# Recognition of a bacterial dioxygenase by a minibinder

The target was a bacterial protein of the phytanoyl-CoA dioxygenase family.

Target sequence: MLTEQQYLHFQTFGFVALRQVFTPDEFKRLDAEFNSALEAAYRHAPYDGTTRHWVPMMGPSTPVFASLLEDARICEVAEQLYGEDTLGIITDANRYVGDTRWHPDTGSIHQFGVKFAFYLEAVGPETGALRIIPGSHKQPFHDKLKQAMPELNMNIQDVPAYICTSEPGDVFAFDLRCFHASYGGSDDRRMCTCVYYNNPKTPAQEEITRKQAKNSAKTPTSFNRPDDPIYDPHWLANPEGSAKRQRWLDRMRELGYFEAA

Starting binder: GEKEFEKVFKKAKKAPDEILAMKTIIEAIRLYQENEALINKAILLYLDLRKQGIITPATKEFLETMNSLYEKHQQNSEKEIKQ

Co-folded model of the target and the binder:
Amino acid sequence: MLTEQQYLHFQTFGFVALRQVFTPDEFKRLDAEFNSALEAAYRHAPYDGTTRHWVPMMGPSTPVFASLLEDARICEVAEQLYGEDTLGIITDANRYVGDTRWHPDTGSIHQFGVKFAFYLEAVGPETGALRIIPGSHKQPFHDKLKQAMPELNMNIQDVPAYICTSEPGDVFAFDLRCFHASYGGSDDRRMCTCVYYNNPKTPAQEEITRKQAKNSAKTPTSFNRPDDPIYDPHWLANPEGSAKRQRWLDRMRELGYFEAA
Amino acid sequence: GEKEFEKVFKKAKKAPDEILAMKTIIEAIRLYQENEALINKAILLYLDLRKQGIITPATKEFLETMNSLYEKHQQNSEKEIKQ
Repeated sequence: MLTEQQYLHFQTFGFVALRQVFTPDEFKRLDAEFNSALEAAYRHAPYDGTTRHWVPMMGPSTPVFASLLEDARICEVAEQLYGEDTLGIITDANRYVGDTRWHPDTGSIHQFGVKFAFYLEAVGPETGALRIIPGSHKQPFHDKLKQAMPELNMNIQDVPAYICTSEPGDVFAFDLRCFHASYGGSDDRRMCTCVYYNNPKTPAQEEITRKQAKNSAKTPTSFNRPDDPIYDPHWLANPEGSAKRQRWLDRMRELGYFEAA
Repeated sequence: GEKEFEKVFKKAKKAPDEILAMKTIIEAIRLYQENEALINKAILLYLDLRKQGIITPATKEFLETMNSLYEKHQQNSEKEIKQ
């Protein structure tokens, strides 16, 4: 749970840093599963350090990452920020290459939520730490940045930002509408996320959510592991009887996240 | 407050010397460092100056000032409030 100070900071700036969320033993398990999942992806799409690899971590071989979506230290923060009906969508693993340009994660202000990001190694201002433009999740600032960014011929580091300098175990929570980037990263920067979307409540929110869910259903596997399902059928069946997971799955099915074209 | 903000930004946009424009904005940020609307407007003006290719000690000072301010805000969010 966020403190009142952390909650207000997130409401104002669209992000908060959470220090040392994971214990060293938990982190060892996450690191091991990350490497195992990427080795499996390499057999299908060998990593040569030139382009980002994105690997969903909800499959049969990644139960530790999938469990993070229901970890109270993560999902209860998402619910505190966006309500108890917030939808746990996915966990993923990334091997990033170099810089990432300034962008928000959602194409519409009507789809929002929170991403929890963490790195498996220490990162800093010139080694690919996430950079966030504070307050960029809110209007009119968000749209004014969106209009300005294509016309700028600026280096990433020349935009005022919070730089997510971190140690292993730190987690950064940020609103999906925040503009973010990274500068100076190696060709092997290991970054992981847990993603939660708002439960749509207005016609505009529902329209964009159903459109995105339909597009998501058309891509049932990662581009790095096309033979694996994005979601473990066991996790989807929910034999553990998690009430929170069942609420997410029921709503996501209503919205069309699992329907093929 | 809002009228003062508009005067500061009008003065900065009219300045013939970009050094004066950036100094005016930095001084406003120091006075209103917790005012989100002011900060966002200052960033947008900074980006407009950079679009025009203005890179000076003053625009570099603005960048450093804002990055430091955001770090301070995050550090403050980590402090416990004692009652």

All structures here were computed, and every statement about binding comes from a prediction of the interface rather than a measurement.

## The target's Pro160 loop and Phe141

Mutant 1 made the changes R50L, N67T and E71D in the starting binder, the initial reference. Arg50, on binder helix 2, had lain against target Met154 and formed a salt bridge with Asp158. On helix 3, Asn67 had hydrogen-bonded to the backbone of target Ala161, while Glu71 grazed Tyr162. The mutant scored far below the reference and yielded no reliable pose. Leucine cannot form a salt bridge, and threonine may have been too short to reach the backbone.

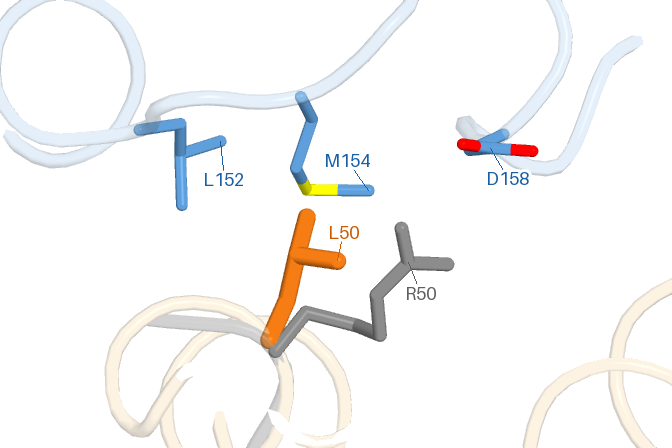
R50L laid onto the reference pose near target Leu152, Met154 and Asp158, with the old side chain gray, the new one orange and target residues blue. Only one of the repeated predictions is pictured each time, with dashes for its possible hydrogen bonds; the text follows the consensus of the predictions, so the two can differ.

Mutant 2 combined Y46S, M66Q and K79A. Tyr46 and Met66 had both rested on target Pro160, with Tyr46 also hydrogen-bonding to the Asp158 backbone; Lys79 only brushed target Gln5. This design underperformed severely in silico. Its placement was uncertain, but smaller or more polar side chains probably covered the proline ring poorly.

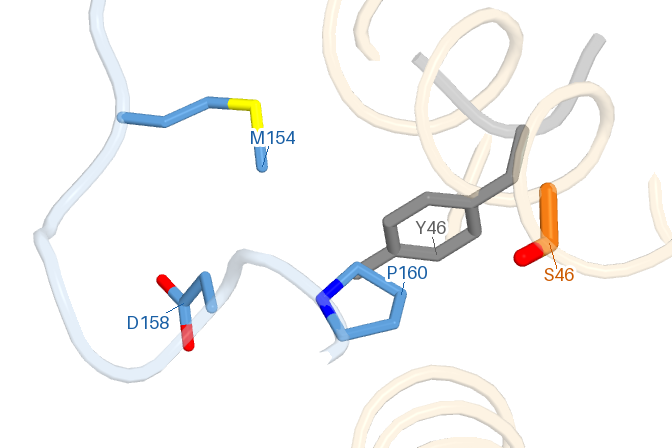
Y46S laid onto the reference pose near target Met154, Asp158 and Pro160.

In mutant 3, N40T and F62L replaced an asparagine lying against target Phe141 and a phenylalanine just reaching Pro160. The pair was expected to reduce affinity sharply. Both new residues kept those contacts, and although binder Gln74 left target His9, other contacts appeared. The contacts did not explain so large a drop.

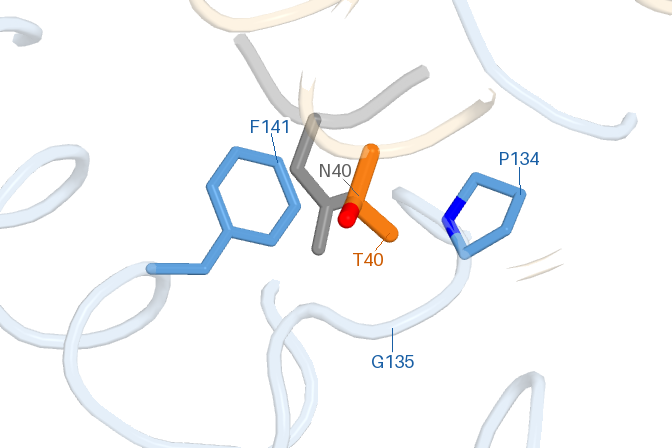
N40T beside target Pro134, Gly135 and Phe141.

Mutant 4 carried L44V and N67M. Leu44 had leaned on target Phe141 and Lys144, and Asn67 had bonded to the Ala161 backbone. The design fell far below the reference in score, with no dependable binding mode. Valine has less reach than leucine, and methionine lacks asparagine's hydrogen-bonding amide; either could have mattered.

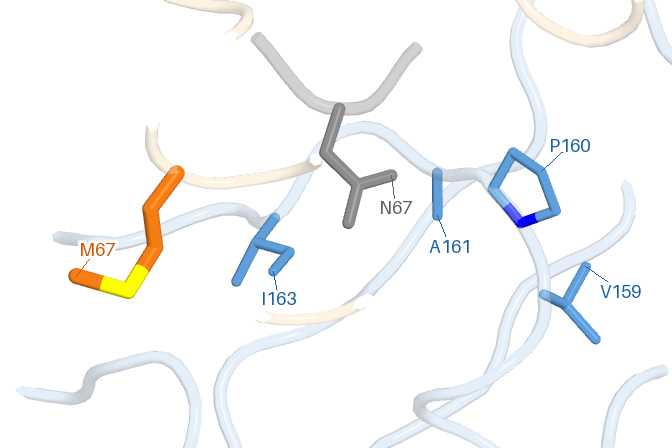
N67M laid onto the reference pose near target Val159, Pro160, Ala161 and Ile163.

Mutant 5 introduced I43G and L63D, where Ile43 had touched target Phe141 and Leu63 had touched Asp158 and Pro160. A large loss of affinity was predicted, and the binder could not be placed with confidence. Glycine removes a hydrophobic side chain and tends to weaken helices, while Asp63 might have repelled target Asp158.

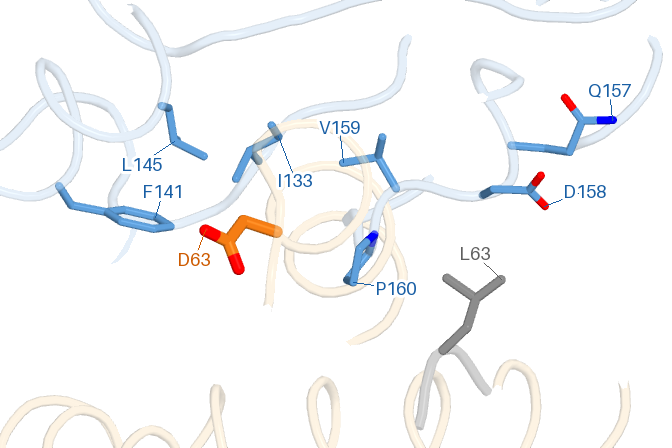
L63D laid onto the reference pose near target Phe141, Asp158, Val159 and Pro160.

## Binder helix 3, from target Tyr162 to His9

Mutant 6 paired Q74Y with S77L. Gln74 had contacted target His9, Ala17 and Tyr162 and hydrogen-bonded to the Ala17 backbone; Ser77 had touched His9. The mutant scored about level with the reference and was not adopted. Tyr74 kept those interactions and added target Phe15 and Val16, while Leu77 also reached Gln5. There was evidently room for larger side chains, but extra contact brought no net benefit.

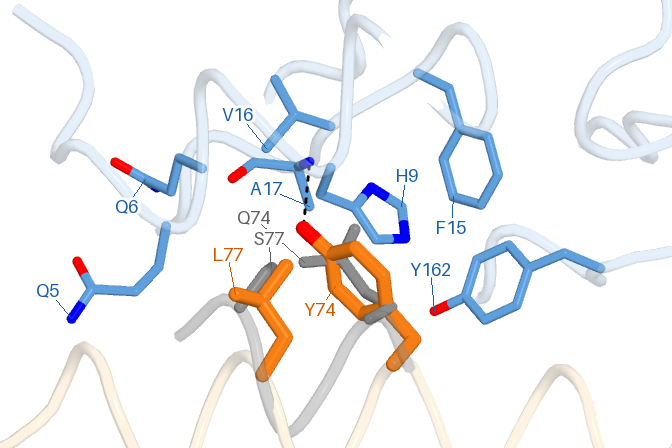
Q74Y and S77L among target Gln5, His9, Phe15, Val16, Ala17 and Tyr162.

Mutant 7 brought together Y70N, S77Y and K79R. Tyr70 had nestled among target Pro134, Pro160, Ala161 and Tyr162, Ser77 had met His9, and Lys79 had skimmed Gln5. In silico, the mutant underperformed by a wide margin. Asn70 touched only target Phe15 and Tyr162, Tyr77 spread over Gln5, Gln6 and His9, and Arg79 made no lasting contact. Binder Gln74 also lost its backbone hydrogen bond. Removing the ring from the largely nonpolar site at position 70 was a plausible cause.

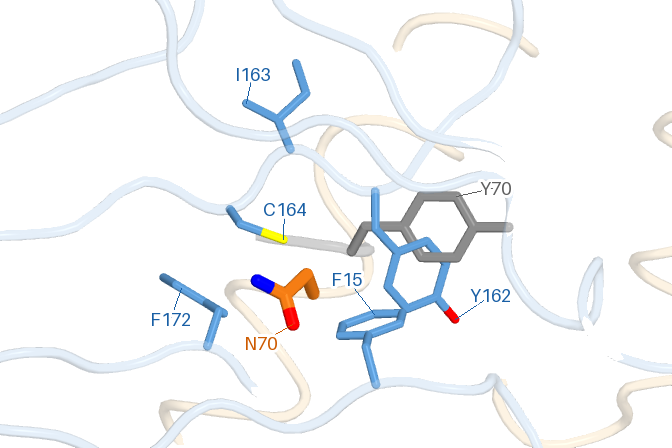
Y70N near target Phe15, Tyr162 and Ile163, with the earlier binder laid onto the new pose.

Mutant 8 contained L47I and Y70F. Leu47 had lain against target Leu152 and Met154, and Tyr70 had occupied the site between Pro134 and Tyr162. This design scored above the reference and replaced it, so both changes were carried forward. Phe70 retained all the tyrosine's partners, Ile47 only grazed target Leu145, Ala148 and Leu152, and binder Ile43 gained Pro160. The site may have preferred a ring without a hydroxyl to bury, though neither change was tested alone.

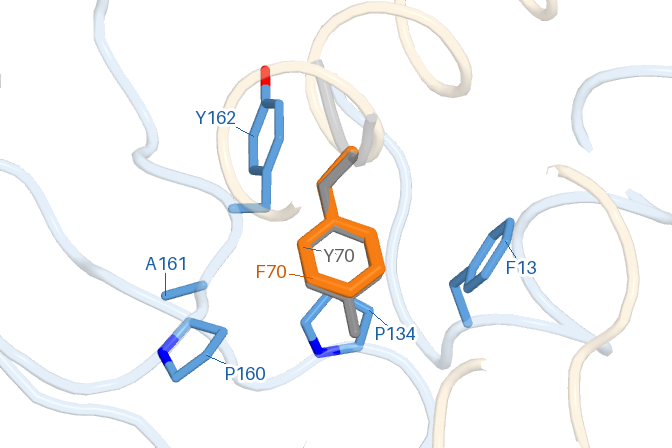
Y70F among target Phe13, Pro134, Pro160, Ala161 and Tyr162.

## The target's N-terminal helix

Mutant 9 made the changes I26K, Q33E and H73E. Ile26 and Gln33, on binder helix 2, had had no consistent target partner, whereas His73 had rested on target Phe13. The set was expected to reduce affinity greatly. Lys26 and Glu33 remained unengaged, Glu73 stayed against Phe13, and binder Gln74 lost its bond to the target Ala17 backbone. A carboxylate may have been a poor neighbour for the aromatic ring.

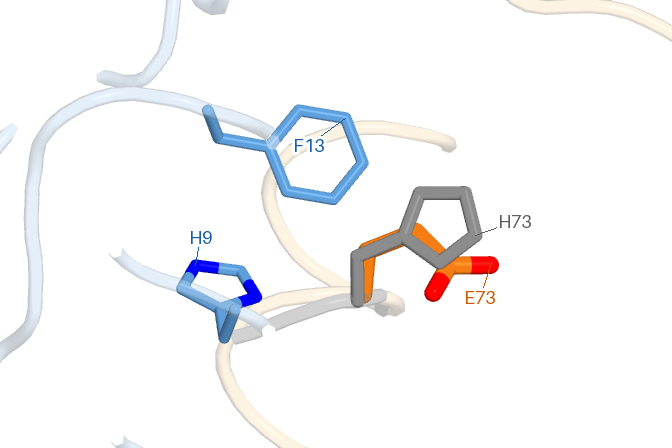
H73E beside target His9 and Phe13.

Mutant 10 combined I26K, I47L and S77L. Ile26 had been unengaged, Ile47 had lightly touched the target around Leu152, and Ser77 had met target Gln6 and His9. The mutant outperformed the reference in silico and took its place with all three changes. Lys26 now formed a salt bridge with target Glu4 and lay along Leu8, the restored Leu47 rested on Leu152, and Leu77 covered Gln5 and His9. Binder Ile25 and Ile29 also joined the interface, although Phe70 left target Pro160 and Gln74 lost its backbone bond. Broader coverage of the N-terminal helix probably helped. Since I26K and S77L had each appeared earlier without a gain, their value seemed to depend on context.

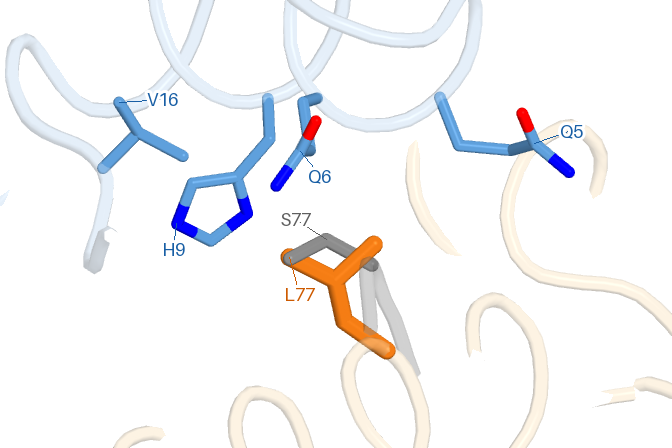
S77L beside target Gln5, Gln6, His9 and Val16.

## Charge pairs and neighbouring hydrophobic contacts

Mutant 11 carried E36R, L47Q and R50K, all on binder helix 2. Glu36 had formed a salt bridge with target Lys138, Leu47 had touched Leu152, and Arg50 had lain against Asp158. Predicted affinity was essentially unchanged, and the reference stood. Arg36 put like charges together at Lys138, Gln47 kept the Leu152 contact, and Lys50 hydrogen-bonded to the backbone of target Glu151, Asn155 and Asp158. Those bonds may have offset the repulsion.

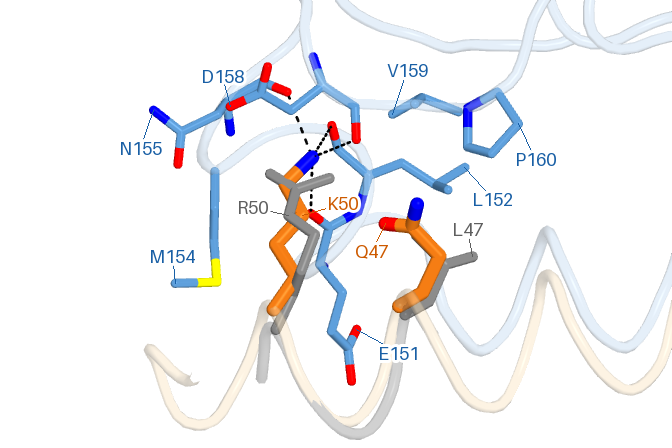
R50K and L47Q near target Glu151, Leu152, Asn155 and Asp158.

Mutant 12 introduced Y32H, E36Q and F70V. Tyr32 had covered target Thr12 and Phe13, Glu36 had paired with Lys138, and Phe70 had contacted Pro134, Ala161 and Tyr162. The design scored below the reference. In a shifted pose, His32 hydrogen-bonded to target Thr12, Gln36 lay on Thr12 and Phe13, and Val70 touched Phe13, Pro134 and Tyr162. The salt bridges from binder positions 26 and 36 were both gone, which, with the smaller residue at 70, probably outweighed the new contacts.

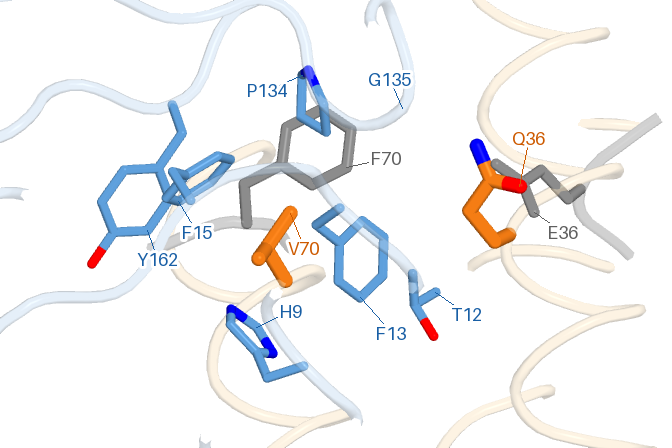
F70V and E36Q near target Thr12, Phe13, Pro134 and Tyr162.

Mutant 13 repeated E36R and R50K while keeping Leu47, again replacing the partners of target Lys138 and Asp158. It underperformed in silico. The binder shifted, Arg36 pressed against target Lys138, Lys50 bonded only to the Asp158 backbone, and Lys26 lost target Glu4. Mutant 11 differed only in having Gln47, which therefore appeared to compensate, perhaps by letting Lys50 make more backbone bonds.

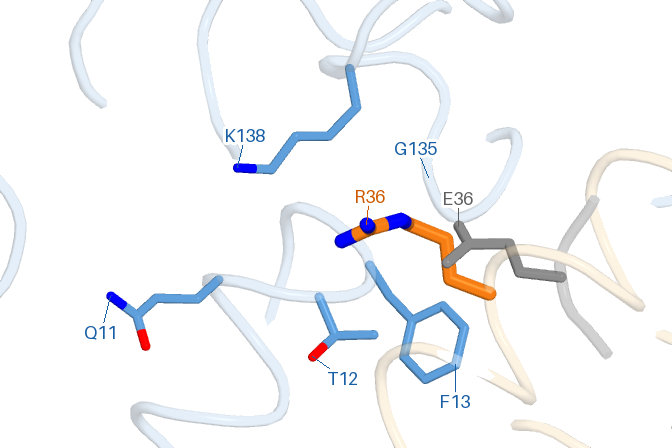
E36R near target Thr12, Gly135 and Lys138.

In mutant 14, F62Y and L77Q altered two residues on binder helix 3: Phe62 had rested on target Pro160, and Leu77 on Gln5 and His9. The score dropped far below that of the reference, and no trustworthy pose emerged. Both changes added polar groups at packing contacts, where shedding water may have been costly.

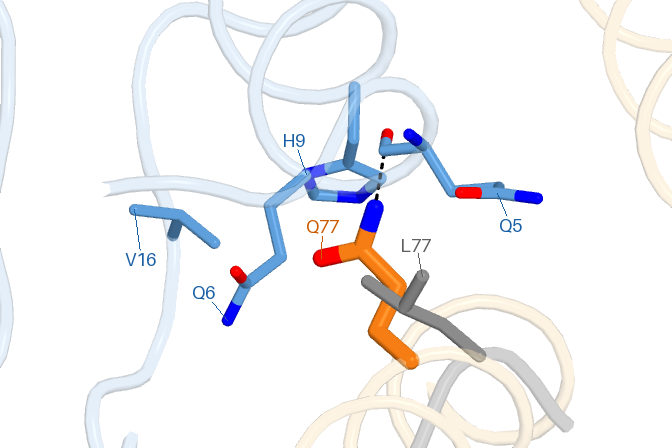
L77Q beside target Gln5, Gln6, His9 and Val16.

Mutant 15 paired K26L with K51N, replacing lysines that had formed salt bridges with target Glu4 and Glu151, respectively. These changes were expected to reduce affinity substantially. Leu26 found no stable partner, and binder Ile25 and Ile29 lost contacts with the target's N-terminal helix. Asn51 touched target Leu152 and hydrogen-bonded to the Asn153 backbone, apparently too little to replace two charge pairs.

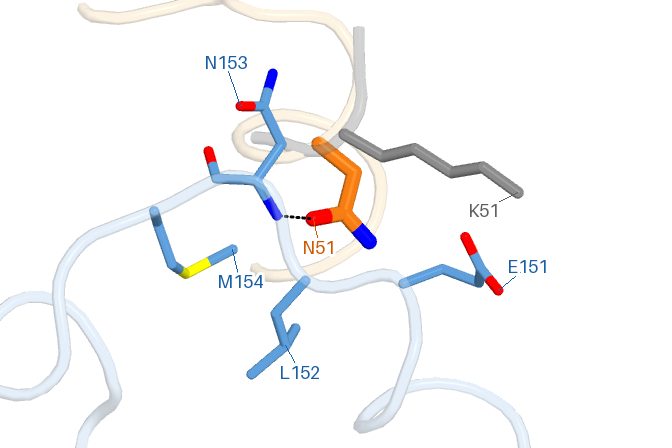
K51N near target Glu151, Leu152, Asn153 and Met154.

## The interface as a whole

Mutant 10 was the best design overall. It differed from the starting binder by I26K, Y70F and S77L, scored far above it, and had a confidently predicted interface.

Final binder: GEKEFEKVFKKAKKAPDEILAMKTIKEAIRLYQENEALINKAILLYLDLRKQGIITPATKEFLETMNSLFEKHQQNLEKEIKQ

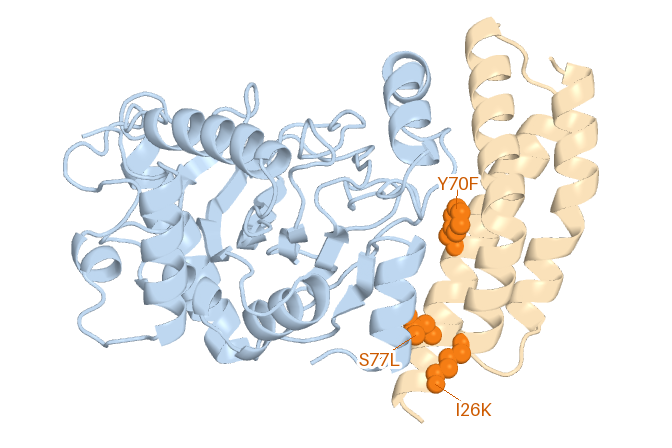
The final complex, with the target pale blue, the binder pale orange and side chains that differ from the start as orange spheres.

The predictions favored hydrophobic cover for target Pro160 and Phe141, supplied by binder Ile43, Leu44, Tyr46, Phe62, Leu63 and Met66, with an aromatic ring at position 70 between target Pro134 and Tyr162. Binder Tyr46 and Asn67 added hydrogen bonds to the loop's backbone, and Arg50 lay against target Asp158. Along the target's N-terminal helix, the favored binder residues were Ile25, Ile29, Tyr32, His73 and Leu77. Around these, binder Lys26, Glu36, Lys51 and Glu78 met opposite charges on target Glu4, Lys138, Glu151 and Arg19.

Because changes came in groups, the warnings applied to combinations. The predictions disfavored designs with smaller or more polar residues around target Pro160 and Phe141, without the binder's ring at 70 or its Asn67, or with salt bridges broken and nothing to compensate.